The binder covered a surface of the target, a bacterial archease domain-containing protein, where an exposed β-strand ran beside a helix, with loops on either flank. Nonpolar side chains lay between strand and helix, and charged ones lined the border. The binder was a nanobody of 116 residues. Every structure and every judgement of binding reported here was computed, and none was measured.

The target sequence was: MKPRGYRLLPHTADIRLEVRGQDLAGLFATSVTSLFSLLTDRRRVRAAETRTLEVSGRDLEDRLFLLLREALLLFTVDRFLVRSARGKMNRSGVRVEVRGEAFDASRHHAFREIKAVTAHGMVVERIPGGFAARYVIDV

The starting nanobody was: QVQLQESGGGLVQAGGSLRLSCAASGNTSSIRLMGWYRQAPGKEREFVAGIIDEVLIYADSVKGRFTISRDNAKNTVYLQMNSLKPEDTAVYYCAATLSDTLETYWGQGTQVTVSS

A model of the two together, with the target as the first chain:
């Protein structure tokens, strides 16, 4: 009998996420790691190698969408898993340094497939204590 | 072993609010998912809201009305339920899933009843 915990997450439909950060740089960094929290147990990912994601966009939502699309490619193309991230906002873009390692089936388990991040309805907004981002991923 | 203690359920009129709490104790360091599920009479238990790491997840039916949050220091998860509707009437269960064993632990449930 399969564990109910994994069966109770929406994995045959879109998943609606919210992430929060104390500032925009932290928010964008957390948005990158959010994909990997859904893909795997991030606590089992070693922070062995560094990669850099850098995008430009017209507004915060455009930058977030482009950033998340690049982050998804780290796994789908490079098979790289992210443990942690640190962001820096620029005038027209964002740079996120990620630390992680290549997928290793002896130590990592990929829990689900992420097909795409949805641009429609993506929001970045100020909230008490910082910022929130809301978006949908296709699984 | 993880133990979950729910509180905050009750009877409320439509449009009202309730705040549910779930305190986790025991071997909490392995908890990957904490969240809320609900079950109305004659229906399957359904996902309401959850937290994995720093990611918040909501079912479509409660988006914009419910807010999940966590007090890291207390291993406690809260569900703020606003703009309640009669269809939100259910037993609400706290759940926690461990990362290493993949087991899910459930609370005893707390009844939420929304009258019209």
């Amino acid at each position: 009998m399969k564990p109910r915990g994994y069966r109770l997450l929406p994995h045959t439909a879109d998943i609606r996420l919210e992430v929060r950060g104390q500032d925009l740089a932290g928010l964008f960094a957390t948005s990158v790691t959010s994909l990997f929290s859904l893909l795997t147990d991030r606590r089992r990912v070693r922070a062995a190698e560094t990669r850099t994601l850098e995008v430009s966009g017209r507004d915060l939502e455009d930058r977030l969408f482009l950033l998340l699309r690049e982050a998804l490619l780290l796994f789908t193309v490079d098979r790289f898993l992210v443990r942690s991230a640190r962001g820096k906002m620029n005038r027209s873009g964002v740079r996120v340094e990620v630390r992680g390692e290549a997928f290793d089936a002896s130590r990592h388990h990929a829990f689900r497939e992420i097909k795409a991040v949805t641009a429609h309805g993506m929001v970045v907004e100020r909230i008490p204590g910082g910022f929130a981002a809301r978006y949908v991923i296709d699984v | 072993q993880v133990q979950l203690q729910e509180s905050g359920g009750g009877l409320v009129q439509a449009g009202g609010s309730l705040r549910l709490s779930c305190a986790a104790s025991g071997n909490t360091s392995s908890i990957r998912l904490m969240g809320w599920y609900r079950q109305a009479p004659g229906k399957e238990r359904e996902f309401v809201a959850g937290i994995i790491d720093e990611v918040l997840i909501y079912a479509d039916s409660v988006k914009g009305r419910f807010t999940i949050s966590r007090d890291n220091a207390k291993n406690t998860v809260y569900l703020q339920m606003n703009s309640l509707k009669p269809e939100d009437t259910a037993v609400y269960y706290c759940a926690a899933t461990l990362s290493d064993t993949l087991e899910t632990y459930w609370g005893q449930g707390t009844q939420v009843t929304v009258s019209s």

Residues were numbered sequentially along each chain, without an antibody numbering scheme. At the outset, the binder's CDR2 loop lay along the target's strand at Ile15 to Val19 and reached the helix at Ser34 and Ser37, while CDR1 and CDR3 approached the target's Arg43. Each round made substitutions in the working design, the best nanobody up to that point, and was compared with it.

The first round changed isoleucine 57 to leucine in CDR2, and the predicted effect was beneficial. Isoleucine had rested against the target's Ile15 and Leu17. Leucine kept these partners and also reached Leu9 and Leu38, while the binder's Ile52 came to lie against the target's Ser37. Branching one carbon further from the backbone probably suited the shape of this nonpolar patch. The substitution entered the working design.

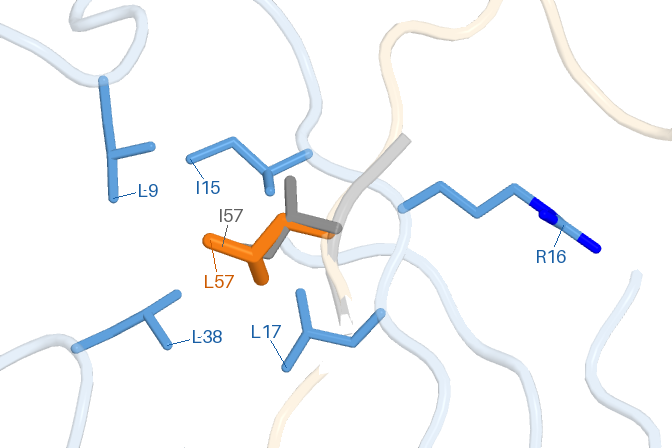
Isoleucine 57 to leucine, with the old side chain in gray, the new one in orange and the target's Leu9, Ile15, Leu17 and Leu38 in blue. Each close-up shows one of several predicted models, with close polar atoms joined by dashes; the text goes by what most predictions agree on, which may be fewer bonds.

Carrying tyrosine 58 to leucine in CDR2 and leucine 102 to tyrosine in CDR3, the binder was predicted to attach less firmly. Position 58 kept its backbone hydrogen bond to the target's Arg16. Tyr102 still lay against the target's Phe111 and added hydrogen bonds to Gly5 and Arg44, although the binder's Ser99 lost its bond to the target's Arg43. These contacts did not readily explain the decline, which could not be assigned to either substitution. Both were discarded.

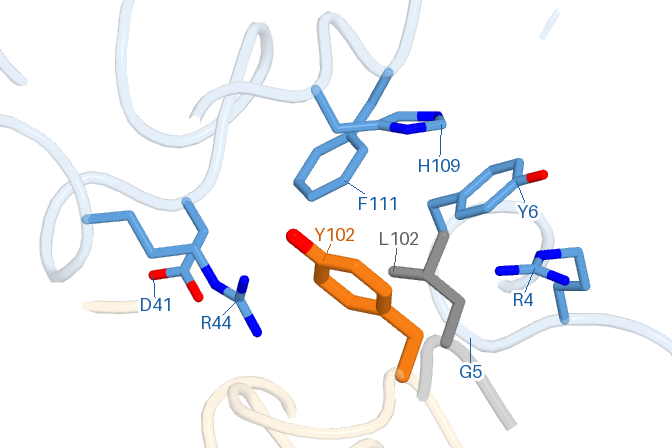
Leucine 102 to tyrosine, shown with the target's Gly5, Arg44 and Phe111.

With serine 30 to valine in CDR1 and leucine 56 to proline in CDR2, the predicted affinity trailed far behind that of the working design, and no reliable binding mode emerged. Ser30 had by then only grazed the target's Arg43, whereas Leu56 had lain against the target's Glu18 and bonded to it backbone to backbone. Proline lacks an amide hydrogen and fits poorly into paired strands, which made it the likelier cause, though it was not tested alone. Neither change was kept.

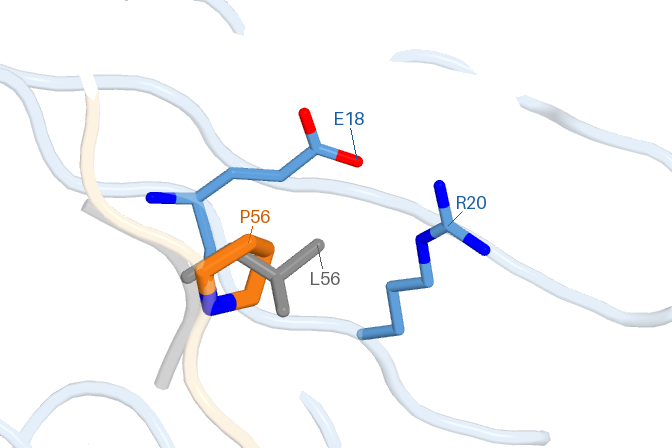
Leucine 56 to proline, laid onto the earlier design's pose beside the target's Glu18 and Arg20.

The binder was next altered by aspartate 53 to glutamate in CDR2, and its modelled grip loosened. Aspartate had nestled against the target's Ser37, hydrogen bonded to it and formed a salt bridge with Arg42. Glutamate lost these interactions and sat near the like charge of the target's Asp41. The extra methylene apparently carried the carboxylate past its partners, and aspartate was retained.

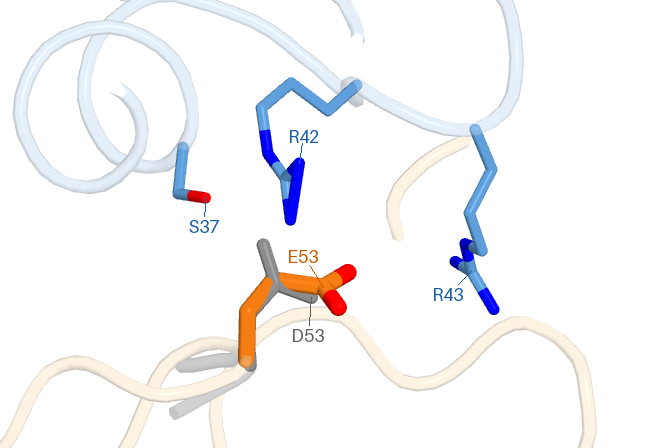
Aspartate 53 to glutamate, near the target's Ser37, Arg42 and Arg43.

The variant combining valine 55 to leucine in CDR2 with leucine 102 to methionine in CDR3 was evaluated, and the computed verdict was favorable. Position 55 stayed against the target's Leu17 and Ser34 but exchanged Val19 for Leu38 on the helix. Met102 preserved the contact with the target's Phe111, extended to Gly5 and Tyr6, and made a backbone hydrogen bond with Gly5. Either longer reach may have improved the nonpolar fit, and the round could not separate them. Both were carried forward.

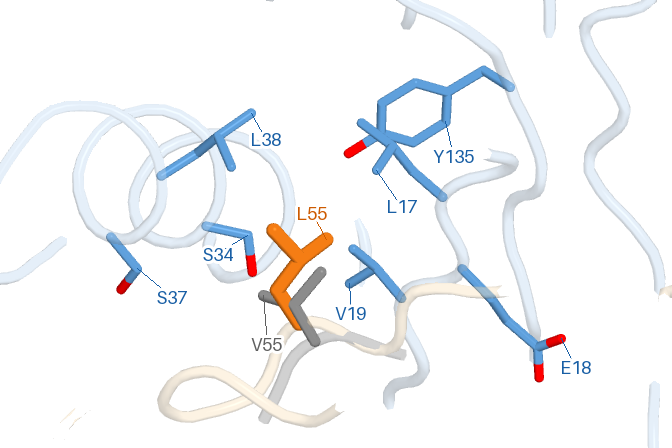
Valine 55 to leucine, among the target's Leu17, Val19, Ser34 and Leu38.

Bearing serine 30 to tyrosine and leucine 57 to tryptophan, the nanobody was expected to hold the target far less firmly, and it could not be placed with confidence. Ser30 had been peripheral, while Leu57 in the working design sat against the target's Ile15 and Leu17. An indole ring may have been too large for that space, although a contribution from Tyr30 could not be excluded. The pair was rejected.

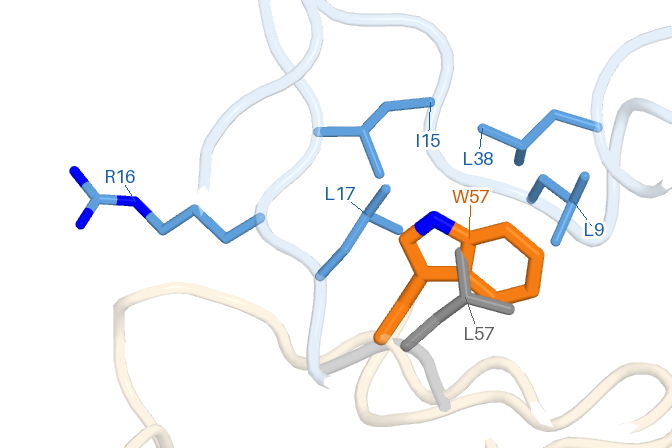
Leucine 57 to tryptophan, with the target's Leu9, Ile15, Leu17 and Leu38.

The predicted affinity conferred by glutamate 54 to aspartate in CDR2 roughly equalled that of the working design. The shorter side chain still touched Thr30 on the target's helix but gave up the salt bridge to Arg42. That bridge therefore seemed to add little, perhaps because the binder's Asp53 already engaged the same arginine. Glutamate remained in place.

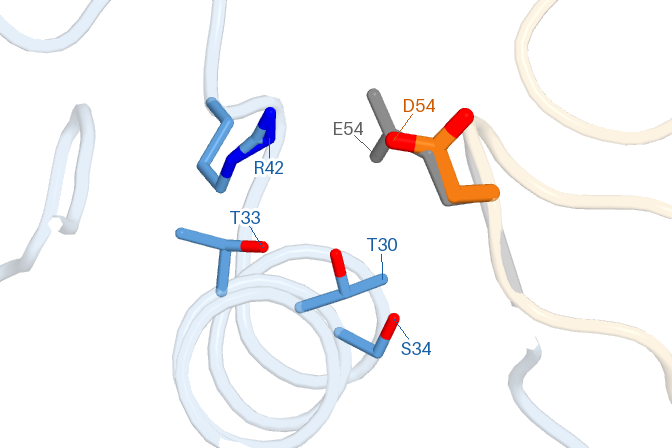
Glutamate 54 to aspartate, beside the target's Thr30, Thr33 and Arg42.

Aspartate 53 to glutamate was then introduced into the design that now held Leu55 and Met102, and the computed grip again weakened. This time glutamate stayed in contact with the target's Ser37, yet it still lost the hydrogen bond to that residue and the salt bridge to Arg42. The agreement between the two backgrounds suggested that the site required a particular length as well as a negative charge. Asp53 stayed.

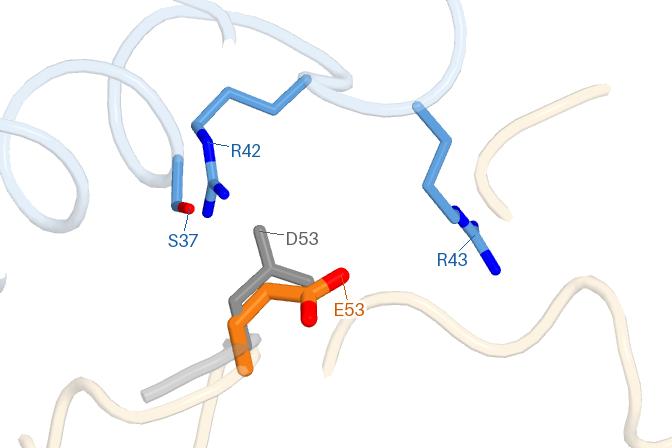
Aspartate 53 to glutamate in the later background, with the target's Ser37 and Arg42.

A round pairing serine 30 to glycine with isoleucine 52 to tryptophan in CDR2 was predicted to be severely detrimental, leaving no dependable model of the complex. Ile52 had lain against the target's Ser37, where a bulky ring could have pushed the loop away from the helix. Glycine might also have made CDR1 more flexible, despite the marginal contact of Ser30. The cause remained unresolved, and both substitutions were dropped.

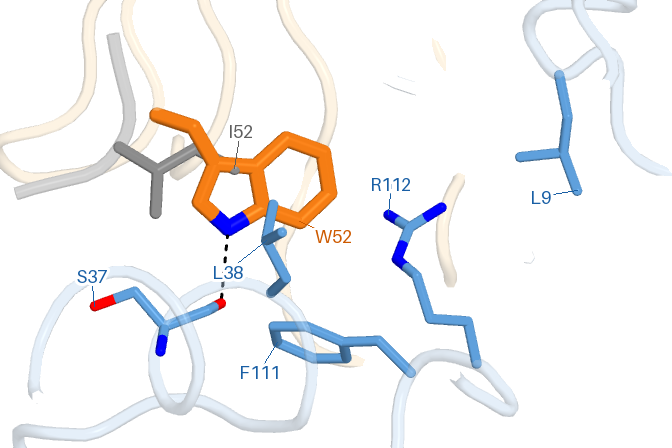
Isoleucine 52 to tryptophan, near the target's Ser37, Leu38 and Phe111.

With glutamate 54 to tyrosine and leucine 55 to asparagine, the binder was predicted to attach much more weakly, and its position on the target became uncertain. Glu54 had touched the target's Thr30 and paired with Arg42, while Leu55 had bridged Leu17, Ser34 and Leu38. Since the salt bridge had seemed dispensable, a polar amide among nonpolar neighbors was a plausible cause, as was the bulk of tyrosine. The working design was unchanged.

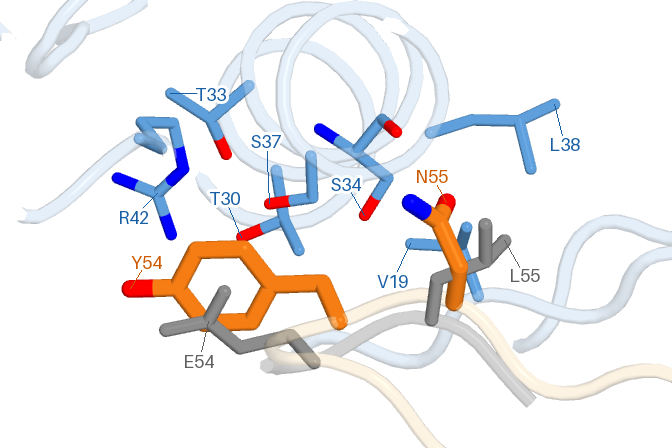
Glutamate 54 to tyrosine and leucine 55 to asparagine, laid onto the earlier design's pose by the target's Thr30, Ser34, Leu38 and Arg42.

For tyrosine 58 to tryptophan, the modelled affinity fell short of the working design's. The backbone hydrogen bond to the target's Arg16 survived, but the ring moved from Glu18 onto Arg16. The binder's framework residues Lys63 and Trp106 also lost contact with the target's Arg16 and Leu8, respectively. The larger ring may have disturbed how the nanobody sat along the strand, and it was not adopted.

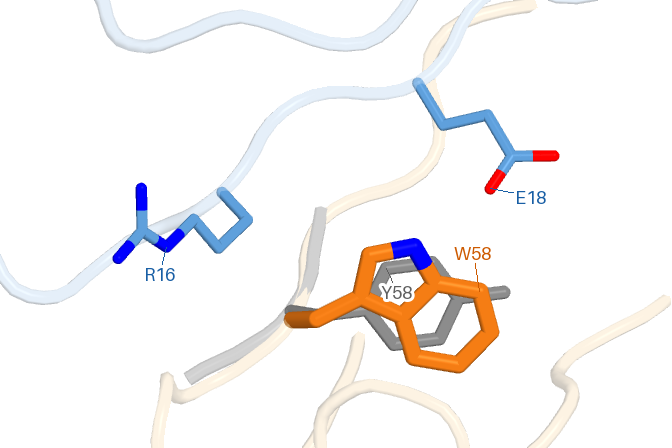
Tyrosine 58 to tryptophan, with the target's Arg16 and Glu18.

The nanobody was modified by leucine 56 to threonine, and its predicted hold slackened greatly. Threonine kept the backbone pairing with the target's Glu18 and even added a hydrogen bond to that residue's main chain. However, leucine's close packing against Glu18 disappeared, as did that of the binder's Tyr58. Nonpolar cover over this part of the strand thus appeared to matter more than an extra polar bond, a reading also consistent with the proline variant. Leucine was kept.

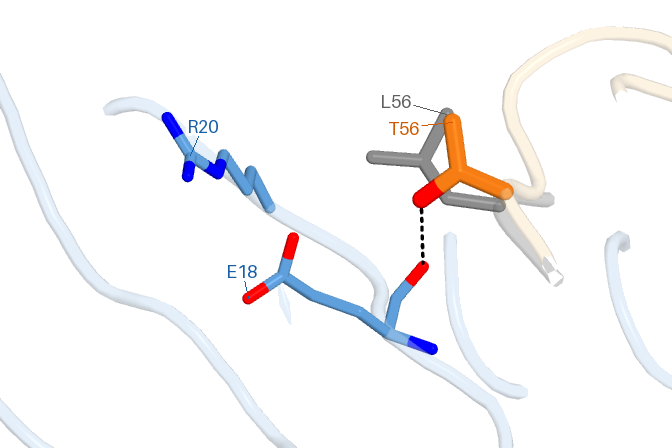
Leucine 56 to threonine, beside the target's Glu18 and Arg20.

Serine 29 to alanine in CDR1 was assessed as inconsequential for predicted binding. The residue bonded to the target's Arg43 through its backbone both before and after, so the hydroxyl was probably unnecessary. Serine remained in the working design.

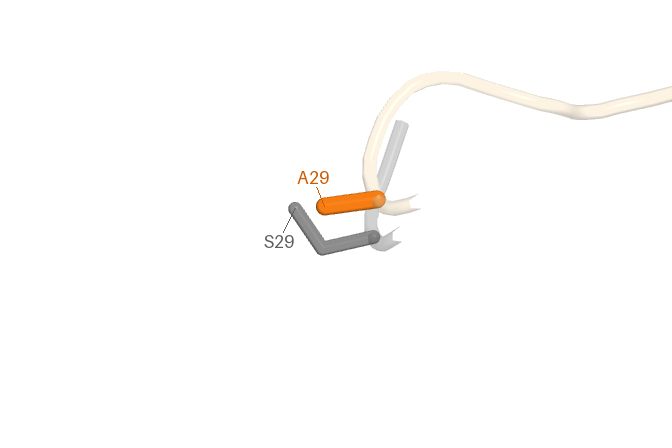
Serine 29 to alanine, with no target residue near enough to be drawn.

Given arginine 32 to tryptophan in CDR1 and tyrosine 58 to phenylalanine, the binder was expected to attach more firmly. Like arginine, Trp32 hydrogen bonded to the backbone of the target's Ser37 and lay against Phe111, but it also reached Leu8 and Leu38. Phe58 reproduced tyrosine's contacts with the target's Arg16 and Glu18, while some framework contacts with the target's Leu8 and Pro10 were lost. The indole, which combines a hydrogen bond donor with a broad nonpolar face, was the likelier source of the gain, though it was not isolated. Both substitutions joined the working design.

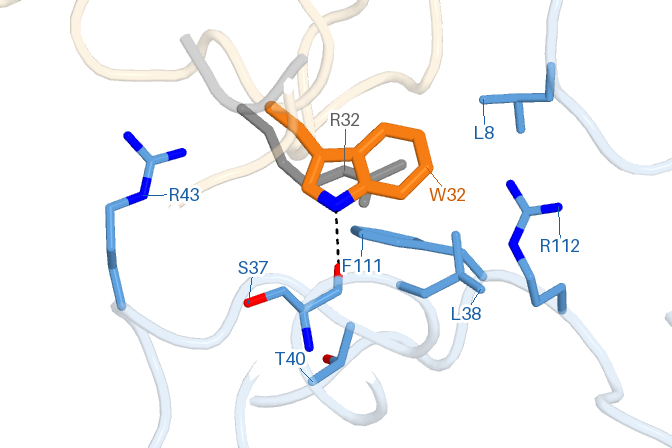
Arginine 32 to tryptophan, among the target's Leu8, Ser37, Leu38 and Phe111.

The computed affinity with serine 29 to threonine about matched that of the working design. The backbone bond to the target's Arg43 persisted, and the binder's Leu33 and Tyr37 picked up contacts with the target's Leu9 and Leu8 without evident benefit. As with alanine, the side chain seemed to matter little, and the substitution was not retained.

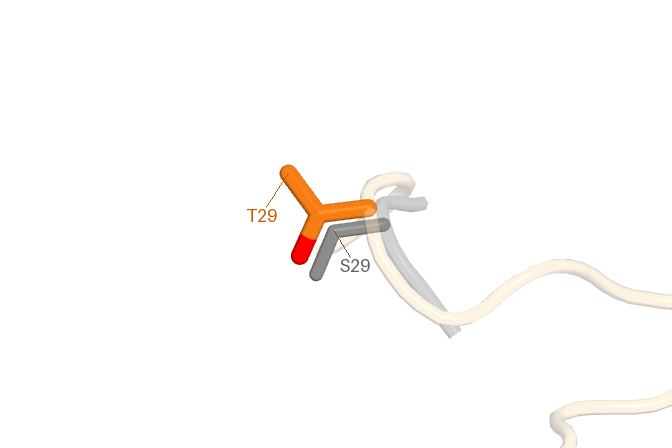
Serine 29 to threonine, with no target residue within drawing distance.

The binder was altered by leucine 57 to tyrosine and phenylalanine 58 to arginine, and its predicted grip loosened drastically, with no trustworthy arrangement of the two chains. Leu57 had fitted against the target's Ile15 and Leu17, and Phe58 had paired with Arg16 and covered Glu18. Tyrosine may have crowded the nonpolar patch, as suspected for tryptophan, and arginine may have been repelled by the target's Arg16. Neither was carried forward.

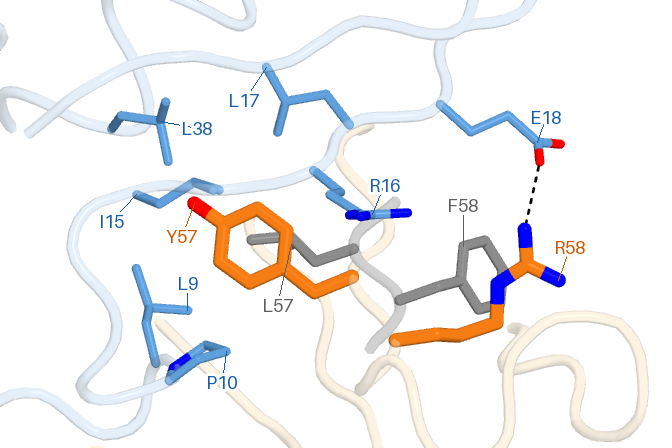
Leucine 57 to tyrosine and phenylalanine 58 to arginine, with the target's Ile15, Arg16, Leu17 and Glu18.

The best design overall carried Trp32, Leu55, Leu57, Phe58 and Met102. It was predicted to bind far better than the starting nanobody, with a confidently modelled interface.

Its sequence was: QVQLQESGGGLVQAGGSLRLSCAASGNTSSIWLMGWYRQAPGKEREFVAGIIDELLLFADSVKGRFTISRDNAKNTVYLQMNSLKPEDTAVYYCAATLSDTMETYWGQGTQVTVSS

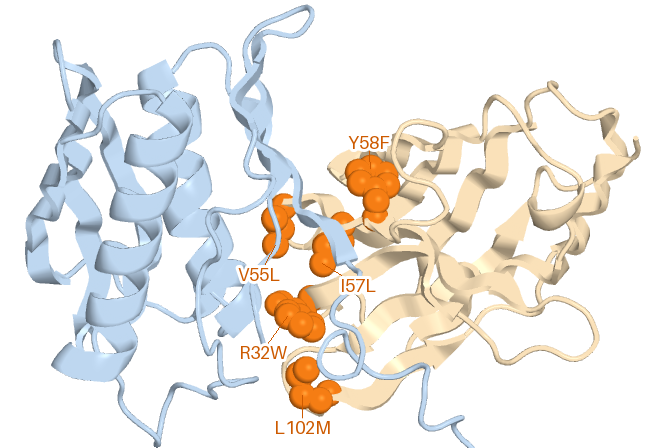
The whole final complex, with the target in pale blue, the binder in pale orange and the side chains that differ from the start as orange spheres.

Taken together, the predictions favored an interface built on CDR2, with the backbone of binder positions 56 and 58 paired to the target's Glu18 and Arg16. They favored leucine at 55 and 57 for the nonpolar surface around the target's Leu17, and leucine at 56 and a single aromatic ring at 58 to cover Glu18. Position 53 called for the short reach of aspartate toward the target's Ser37 and Arg42. Tryptophan at 32 and methionine at 102 suited the region around the target's Phe111, although these, like Leu55 and Phe58, improved the design only as members of pairs. Position 29 tolerated the small side chains tried, and position 54 accepted either acidic residue.

The predictions argued against glutamate at 53, threonine at 56 and tryptophan at 58. With less certainty, because each came with a second substitution, they also disfavored large rings at 52, 54 and 57, asparagine at 55, proline at 56, and leucine or arginine at 58. On this surface, the models generally preferred closely fitted nonpolar side chains along an intact strand pairing to additional hydrogen bonds.